Substitutions in a minibinder against the putative tRNA modification GTPase MnmE from Erysipelotrichaceae

Target sequence: MFENTIAAISTSLQDGAISIIRLSGDQAIEITQKIFDRNIMNAKSHTIHYGFIIDPDKNPVDEVLISIFRAPKTYTREDIVEINCHGGTFITRKILSMALSAGADLAKPGEFTQRAFYHGRIDLSQAEAVQDMIEASNNTAATMAIHGIKGSVKKITPTFD

Starting binder: QFEGLTYKEYIETRRKWARKQAKKYGWSKKKVKATMKKTKARAREINPDWDKEYAKYDKEDDQ

Backbone model:
């Protein structure tokens, strides 16, 4: 289990009017609760919640749909929250910044996949397939994340004679 | 191009969080500084293209 809860923008901003911010970790729901106007602390897994992201002055930032996924039946085997927002690039960055200020840390490239691999949700072949898709987008940071995954495999792979 | 946070934006969000933790739990200035050092180290794993921004921003931050 990882100590920190991570957050990142999960969709391509160049393609959509709706952006998704994903959180993964033990505090995913608690952190989202700090910036959301509805009570989600006891929400059941695989539920969707309509409401507003609110700033510290209780002013609405954007109208959102919050998807709740509780461990272990999630991609990372951790609690996952997805915030679907409408506000374009500026608002999406603002919501990400608010989540970080509330306690999430910014995900390293490929870190969601790295956690899925570490927790046994996917194998090395599946992790390499994700890397191939990321390299097709020419993302240098994603390439570094895959090198971290391969290093983790070497550490846990037993040596056979 | 990906339009995520800049290095400055990332560091400022983490500084706000660290200051909030320090106020809530009574962290020393030394602990806040150590926490921010770890944050800056993690930033290099988040985006290697921030390397040139690290030098500029970190110098200004230390002044």
């Amino acid at each position: 289990m990882f100590e920190n809860t991570i957050a990142a923008i999960s969709t391509s901003l160049q393609d959509g009017a709706i952006s998704i911010i994903r959180l993964s970790g033990d505090q995913a729901i608690e952190i989202t609760q700090k910036i959301f106007d509805r009570n989600i602390m006891n929400a059941k897994s695989h539920t969707i919640h309509y409401g507003f992201i609110i700033d510290p002055d209780k002013n609405p930032v954007d109208e959102v749909l919050i998807s709740i996924f509780r461990a272990p039946k999630t991609y990372t085997r951790e609690d996952i929250v997805e915030i679907n927002c409408h506000g374009g690039t500026f608002i999406t960055r603002k919501i990400l910044s608010m989540a970080l200020s509330a306690g999430a840390d910014l995900a390293k490239p490929g870190e969601f996949t790295q956690r899925a691999f570490y927790h046994g949700r996917i194998d090395l072949s599946q992790a390499e397939a994700v890397q191939d898709m990321i390299e097709a987008s020419n993302n240098t940071a994603a390439t570094m994340a895959i090198h971290g995954i391969k290093g983790s495999v070497k550490k846990i792979t037993p040596t056979f004679d | 191009q990906f339009e995520g946070l800049t290095y400055k934006e990332y560091i400022e969000t983490r500084r706000k969080w660290a200051r909030k933790q320090a106020k809530k739990y009574g962290w020393s200035k030394k602990k806040v500084k150590a926490t921010m050092k770890k944050t800056k180290a993690r930033a290099r794993e988040i985006n290697p293209d921030w390397d040139k921004e690290y030098a500029k921003y970190d110098k200004e931050d230390d002044q």

All the structures and binding outcomes here came from computation, and none was measured.

Step 1. So here's the deal with the binder carrying aspartate in place of both Gln1 and Glu45: it was predicted to bind about as well as the starting design. The start had no reliable placement on the target. In the variant, Asp45 lay against target Lys108 and formed a salt bridge with it, while Asp1 made no lasting contact. The starting design remained the template, the base for the next substitutions.

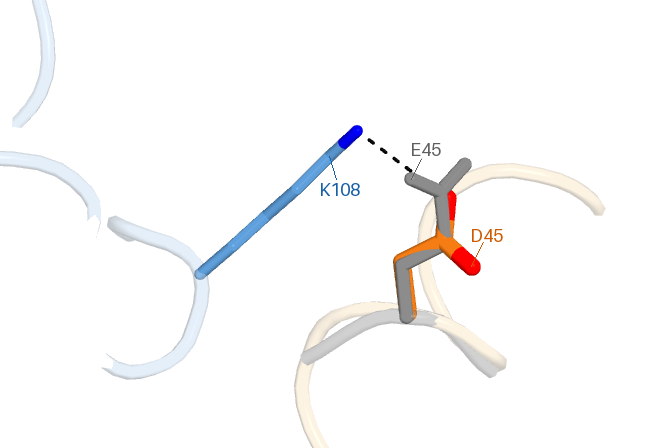
Aspartate in place of Glu45 beside target Lys108, with the old side chain gray, the new one orange and target residues blue. These views use one predicted model apiece and draw its polar contacts as dashes; the text follows the consensus of the predictions, so the two can differ.

Step 2. Isoleucine in place of Glu3, phenylalanine in place of Leu5, lysine in place of Arg42 and tyrosine in place of Glu45 left a weaker predicted binder. Neither variant nor template docked convincingly, so contacts could not explain the drop. The template stayed.

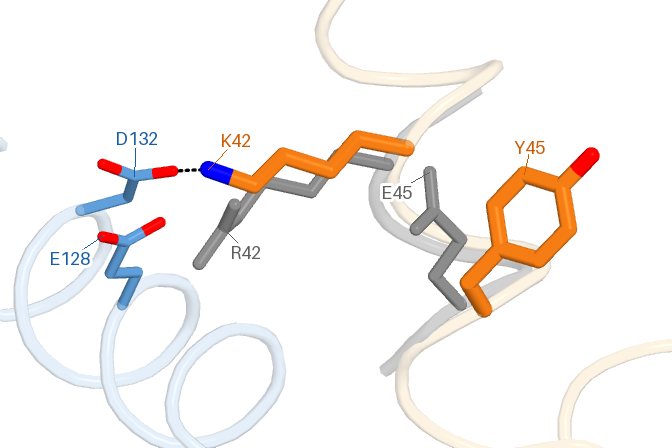
Lysine for Arg42 and tyrosine for Glu45, with target Glu128 and Asp132.

Step 3. Arginine in place of Lys20, valine in place of Ile46 and alanine in place of Pro48 produced looser predicted binding than the template. Again there was no trustworthy interface to interpret, and the substitutions were dropped.

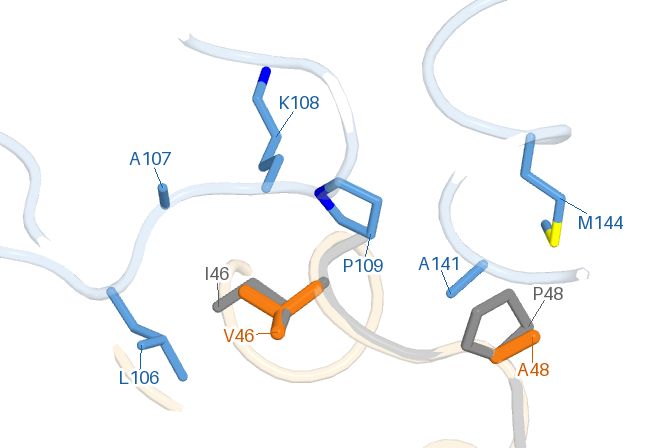
Valine for Ile46 and alanine for Pro48, with target Leu106, Lys108 and Pro109.

Step 4. With alanine in place of both Thr13 and Lys16, and glutamate in place of Asp49, predicted affinity rose sharply. The binder now settled into a definite position. Ala13, in its first helix, nestled against target Ser97 and Leu100, and its backbone hydrogen-bonded to target Ser101. Ala16 only grazed that serine, and Glu49 had no consistent partner. Smaller side chains plausibly let the binder's helix approach the target's, though no substitution could be credited alone. This became the template.

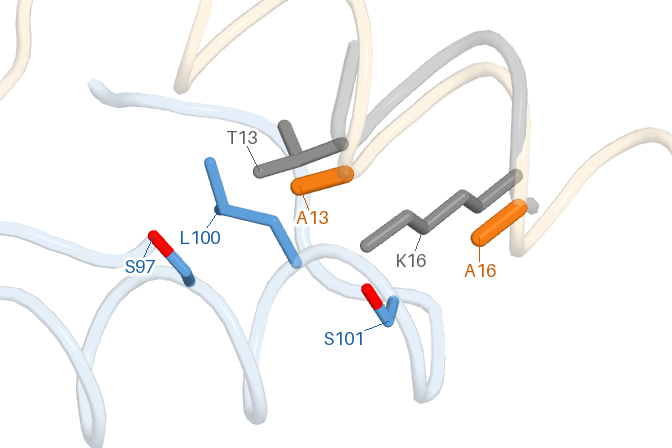
Alanine for Thr13 and Lys16, with target Ser97, Leu100 and Ser101.

Step 5. Here's the deal with arginine in place of Lys20 and alanine in place of Glu45: the variant was predicted to bind worse. Arg20 hydrogen-bonded to the backbone of target Ser101, which the lysine had only brushed. In the second helix, Ala45 still touched target Lys108 but could not keep glutamate's salt bridge. Losing that charge pair may have outweighed the new bond. Neither change was kept.

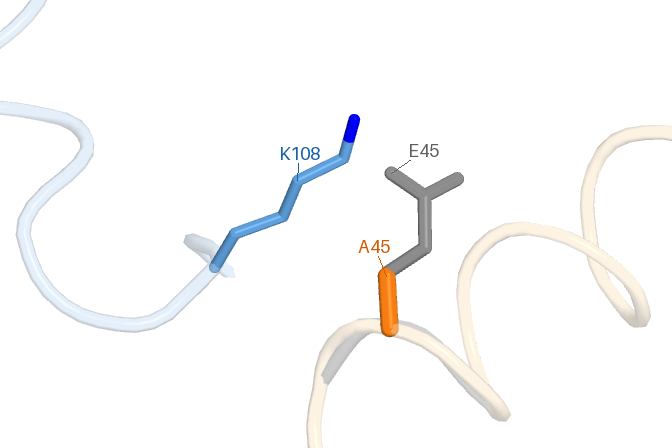
Alanine for Glu45, with target Lys108.

Step 6. Glutamate in place of Arg14 and methionine in place of Arg42 made for a much weaker predicted binder, with no dependable placement. Both arginines had formed salt bridges with target Asp105. Arg14 had also hydrogen-bonded to the backbone of target Leu100, Gly103 and Ala104, while Arg42 had paired with target Glu111 and bonded to the backbone of target Leu106. Methionine offered no charge and glutamate the opposite one, which probably undid this network. The template stood.

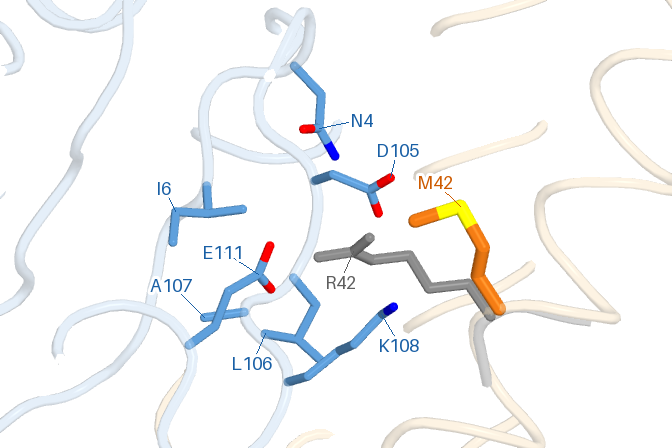
Methionine for Arg42, laid onto the earlier pose, with target Asp105, Leu106 and Glu111.

Step 7. Threonine in place of Glu3 and tyrosine in place of Trp17 gave tighter modelled binding than the template. Glu3, in the binder's opening loop, had skimmed target Ile9 and Leu13, whereas Thr3 rested on target Leu106. Tyr17 kept tryptophan's contacts with target Ser101 and Gly103 and added Ala102, suggesting that the smaller ring suited the end of this target helix. Binder Lys20 gained a hydrogen bond to the backbone of target Ser101, and binder Arg14 lost its bond to target Leu100. Both substitutions went into the template.

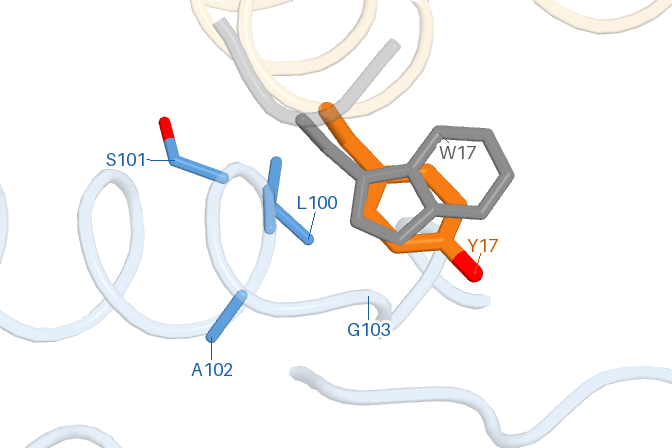
Tyrosine for Trp17, with target Ser101, Ala102 and Gly103.

Step 8. For the variant with phenylalanine in place of Leu5 and glutamine in place of Tyr17, predicted affinity fell steeply, and the docking became uncertain. Leu5 had sat against target Arg93 and Leu96, and Tyr17 had covered target Ser101 through Gly103. Extra bulk at the first site, loss of the flat ring at the second, or both could have been responsible. The template was unchanged.

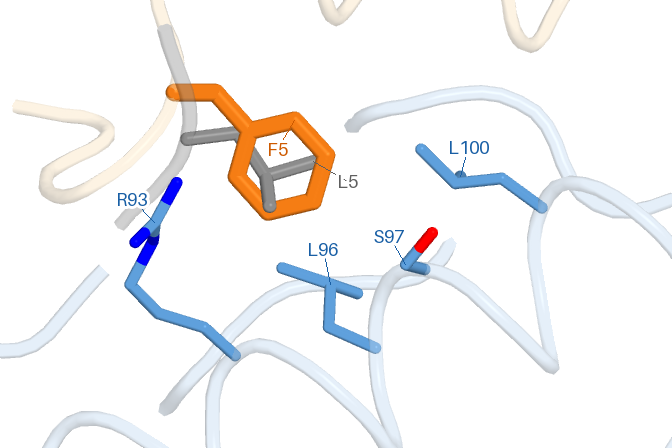
Phenylalanine for Leu5, with target Arg93, Leu96, Ser97 and Leu100.

Step 9. So here's the deal with tyrosine in place of Phe2, lysine in place of Arg19, arginine in place of Lys23 and alanine in place of Asp51: predicted binding was better. None of the new residues touched the target consistently, and Tyr2 gave up phenylalanine's contact with target Leu13, so their own contacts did not explain the gain. The effect may have been indirect, since binder Arg14 recovered its bond to the backbone of target Leu100 and binder Trp50 came to rest on target Leu106. This became the template.

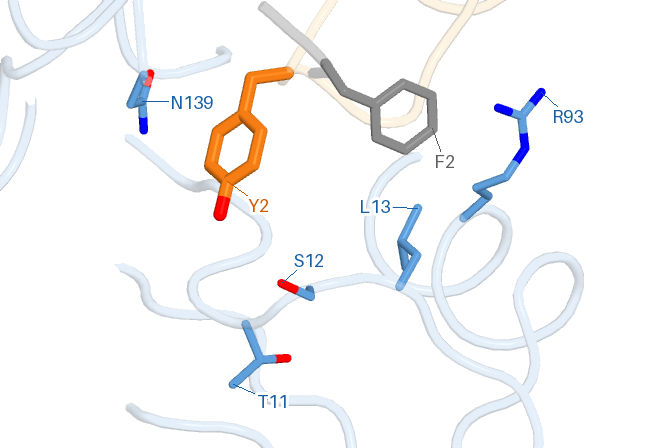
Tyrosine for Phe2, with target Thr11, Ser12 and Leu13.

Step 10. Phenylalanine in place of Leu5 and tyrosine in place of Glu45 left the binder far weaker in the prediction. Phe5 kept leucine's contacts and also reached target Ser97 and Leu100, while Tyr45 lay on target Lys108 without a salt bridge. As in step 5, the missing charge was a suspect, although the ring at position 5 may also have fitted poorly despite touching more. Both were discarded.

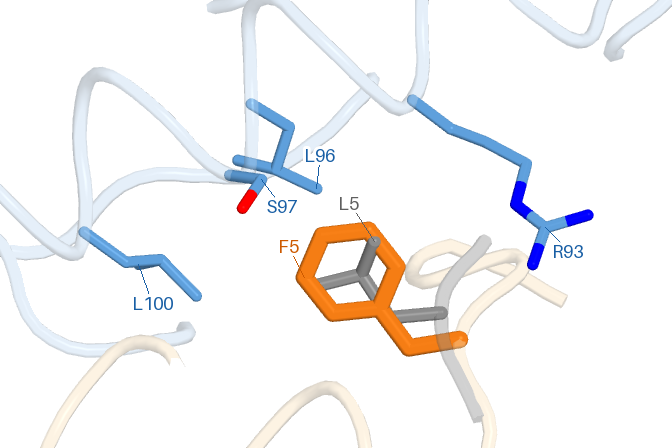
Phenylalanine for Leu5, with target Arg93, Leu96, Ser97 and Leu100.

Step 11. Lysine in place of Ala13 and leucine in place of Pro48 produced far looser predicted binding than the template, with no credible docking. Ala13 had sat close against target Leu100 and Ser101, where a long, charged side chain probably lacked room. Pro48 had made no lasting target contact, but replacing it could have disturbed the binder's third helix. The template was retained.

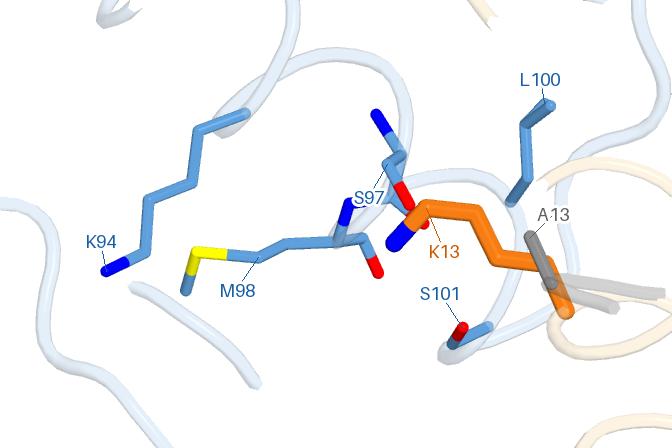
Lysine for Ala13, laid onto the earlier pose, with target Ser97, Leu100 and Ser101.

Step 12. With leucine in place of Glu9, tryptophan in place of Tyr17, glutamate in place of Arg42 and valine in place of Ile46, computed affinity fell a long way, and no clear pose emerged. Leucine could not keep Glu9's salt bridge with target Arg93, and valine shortened a side chain that had leaned on target Leu106 and Lys108. Tryptophan at 17 had docked in earlier templates, so a likelier cause was Glu42, whose charge would repel target Asp105 and Glu111. Nothing was carried forward.

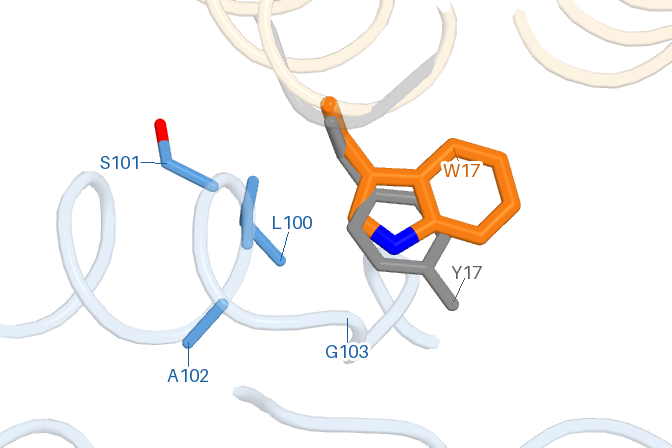
Tryptophan for Tyr17, laid onto the earlier pose, with target Ser101, Ala102 and Gly103.

Step 13. Here's the deal with isoleucine in place of Ala13, tyrosine in place of Arg14 and lysine in place of Arg42: the variant was predicted to bind much worse. It moved to another site, with Ile13 on target Ile48, Tyr14 against target Ile18, Leu65 and Asn84, and Lys42 bonded to the backbone of target Ser10, near the like-charged target Arg22. Crowding at 13 and the loss of arginine's multiple hydrogen-bond donors may both have disfavored the original site. The template stayed.

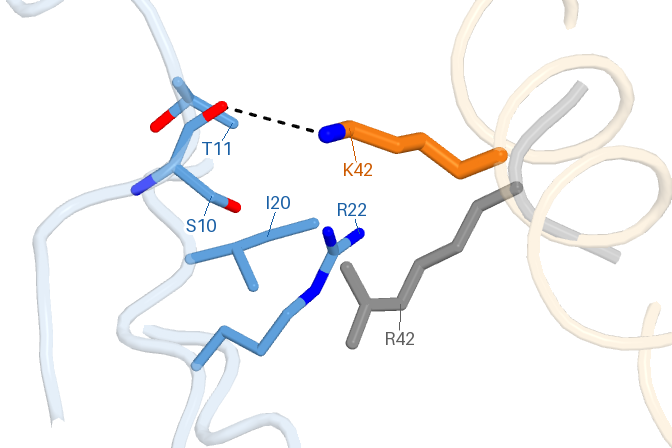
Lysine for Arg42, the old binder laid onto the new pose, with target Ser10 and Arg22.

Step 14. Tyrosine in place of Leu5 and asparagine in place of Tyr17 left a much weaker predicted binder. Tyr5 kept leucine's contacts, spread onto target Ser97, Leu100 and Leu106, and hydrogen-bonded to that serine, but Asn17 reached only target Ser101. Binder Thr3 lost target Leu106, and binder Arg14 lost its backbone bond to target Gly103. The larger ring at 5 may have displaced useful contacts while asparagine covered too little surface. Neither was adopted.

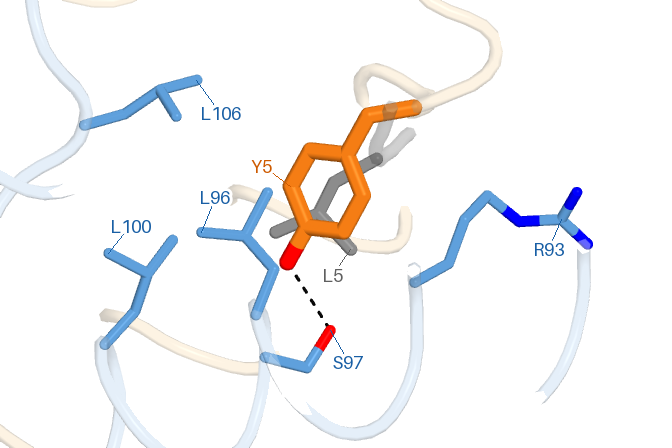
Tyrosine for Leu5, with target Arg93, Leu96, Ser97, Leu100 and Leu106.

Step 15. Histidine in place of Tyr10 and isoleucine in place of Arg42 gave far looser modelled binding than the template. Tyr10 had lain on target Leu100 and Leu106 and hydrogen-bonded to target Asp105. The binder now docked elsewhere, with His10 on target Ile48 and Phe69, and Ile42 on target Thr11 and Ile20. Removing two partners of target Asp105 together probably released the original pose. The template held.

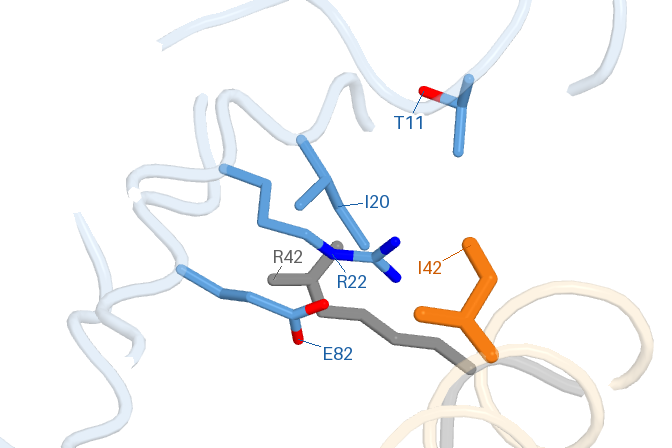
Isoleucine for Arg42, the old binder laid onto the new pose, with target Thr11 and Ile20.

Step 16. For aspartate in place of Glu9, glutamate in place of Arg42 and methionine in place of Glu45, predicted affinity fell heavily, and the binder had no settled position. All three original residues had formed salt bridges. Asp9 may have been too short to reach target Arg93, Glu42 would have put an acid beside target Asp105 and Glu111, and Met45 had no charge to offer target Lys108. These were dropped too.

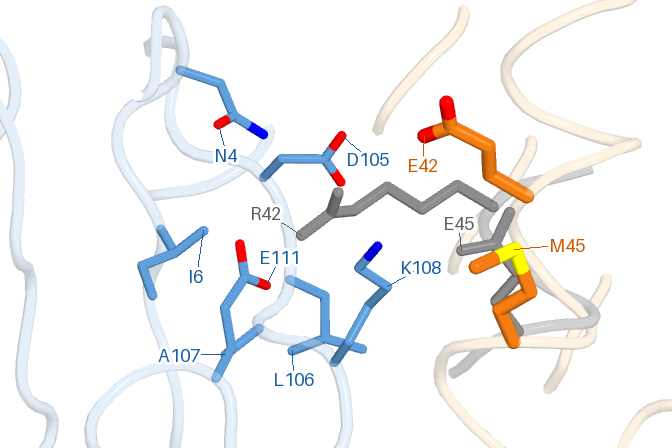
Glutamate for Arg42 and methionine for Glu45, laid onto the earlier pose, with target Asp105, Lys108 and Glu111.

The best design was the template from step 9, which combined the substitutions of steps 4, 7 and 9. It was predicted to bind far better than the start, through a confidently modelled interface.

Final binder: QYTGLTYKEYIEARRAYAKKQARKYGWSKKKVKATMKKTKARAREINPEWAKEYAKYDKEDDQ

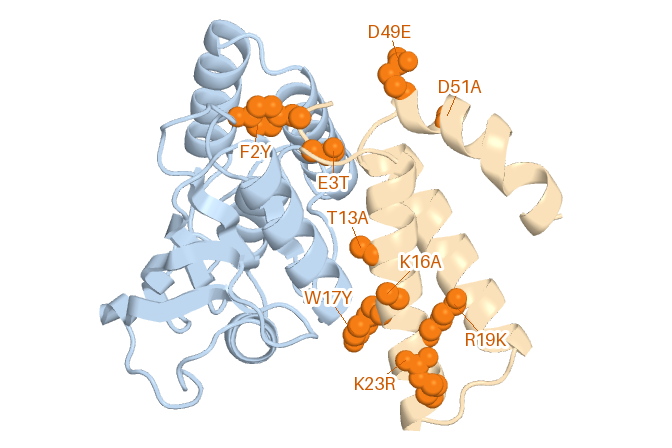
The whole final complex, target pale blue and binder pale orange, with side chains that differ from the start as orange spheres.

Substitutions always came in groups, so the preferences at single positions are inferences. The predictions favored a binder covering the target's helix and loop from Arg93 to Lys108, with arginines at binder positions 14 and 42 meeting target Asp105 and the nearby backbone. Glutamates at binder positions 9 and 45 complemented target Arg93 and Lys108. Close packing favored a small alanine at binder position 13, leucine at 5, and tyrosines at 10 and 17, with binder Thr3, Ile46 and Trp50 gathered around target Leu106.

The predictions argued against replacing either arginine, removing the acid at binder position 45, adding bulk at 13, putting a ring at 5, or trading the ring at 17 for a polar amide. Extra contacts did not make up for it when a variant gave up these charge pairs or this close fit.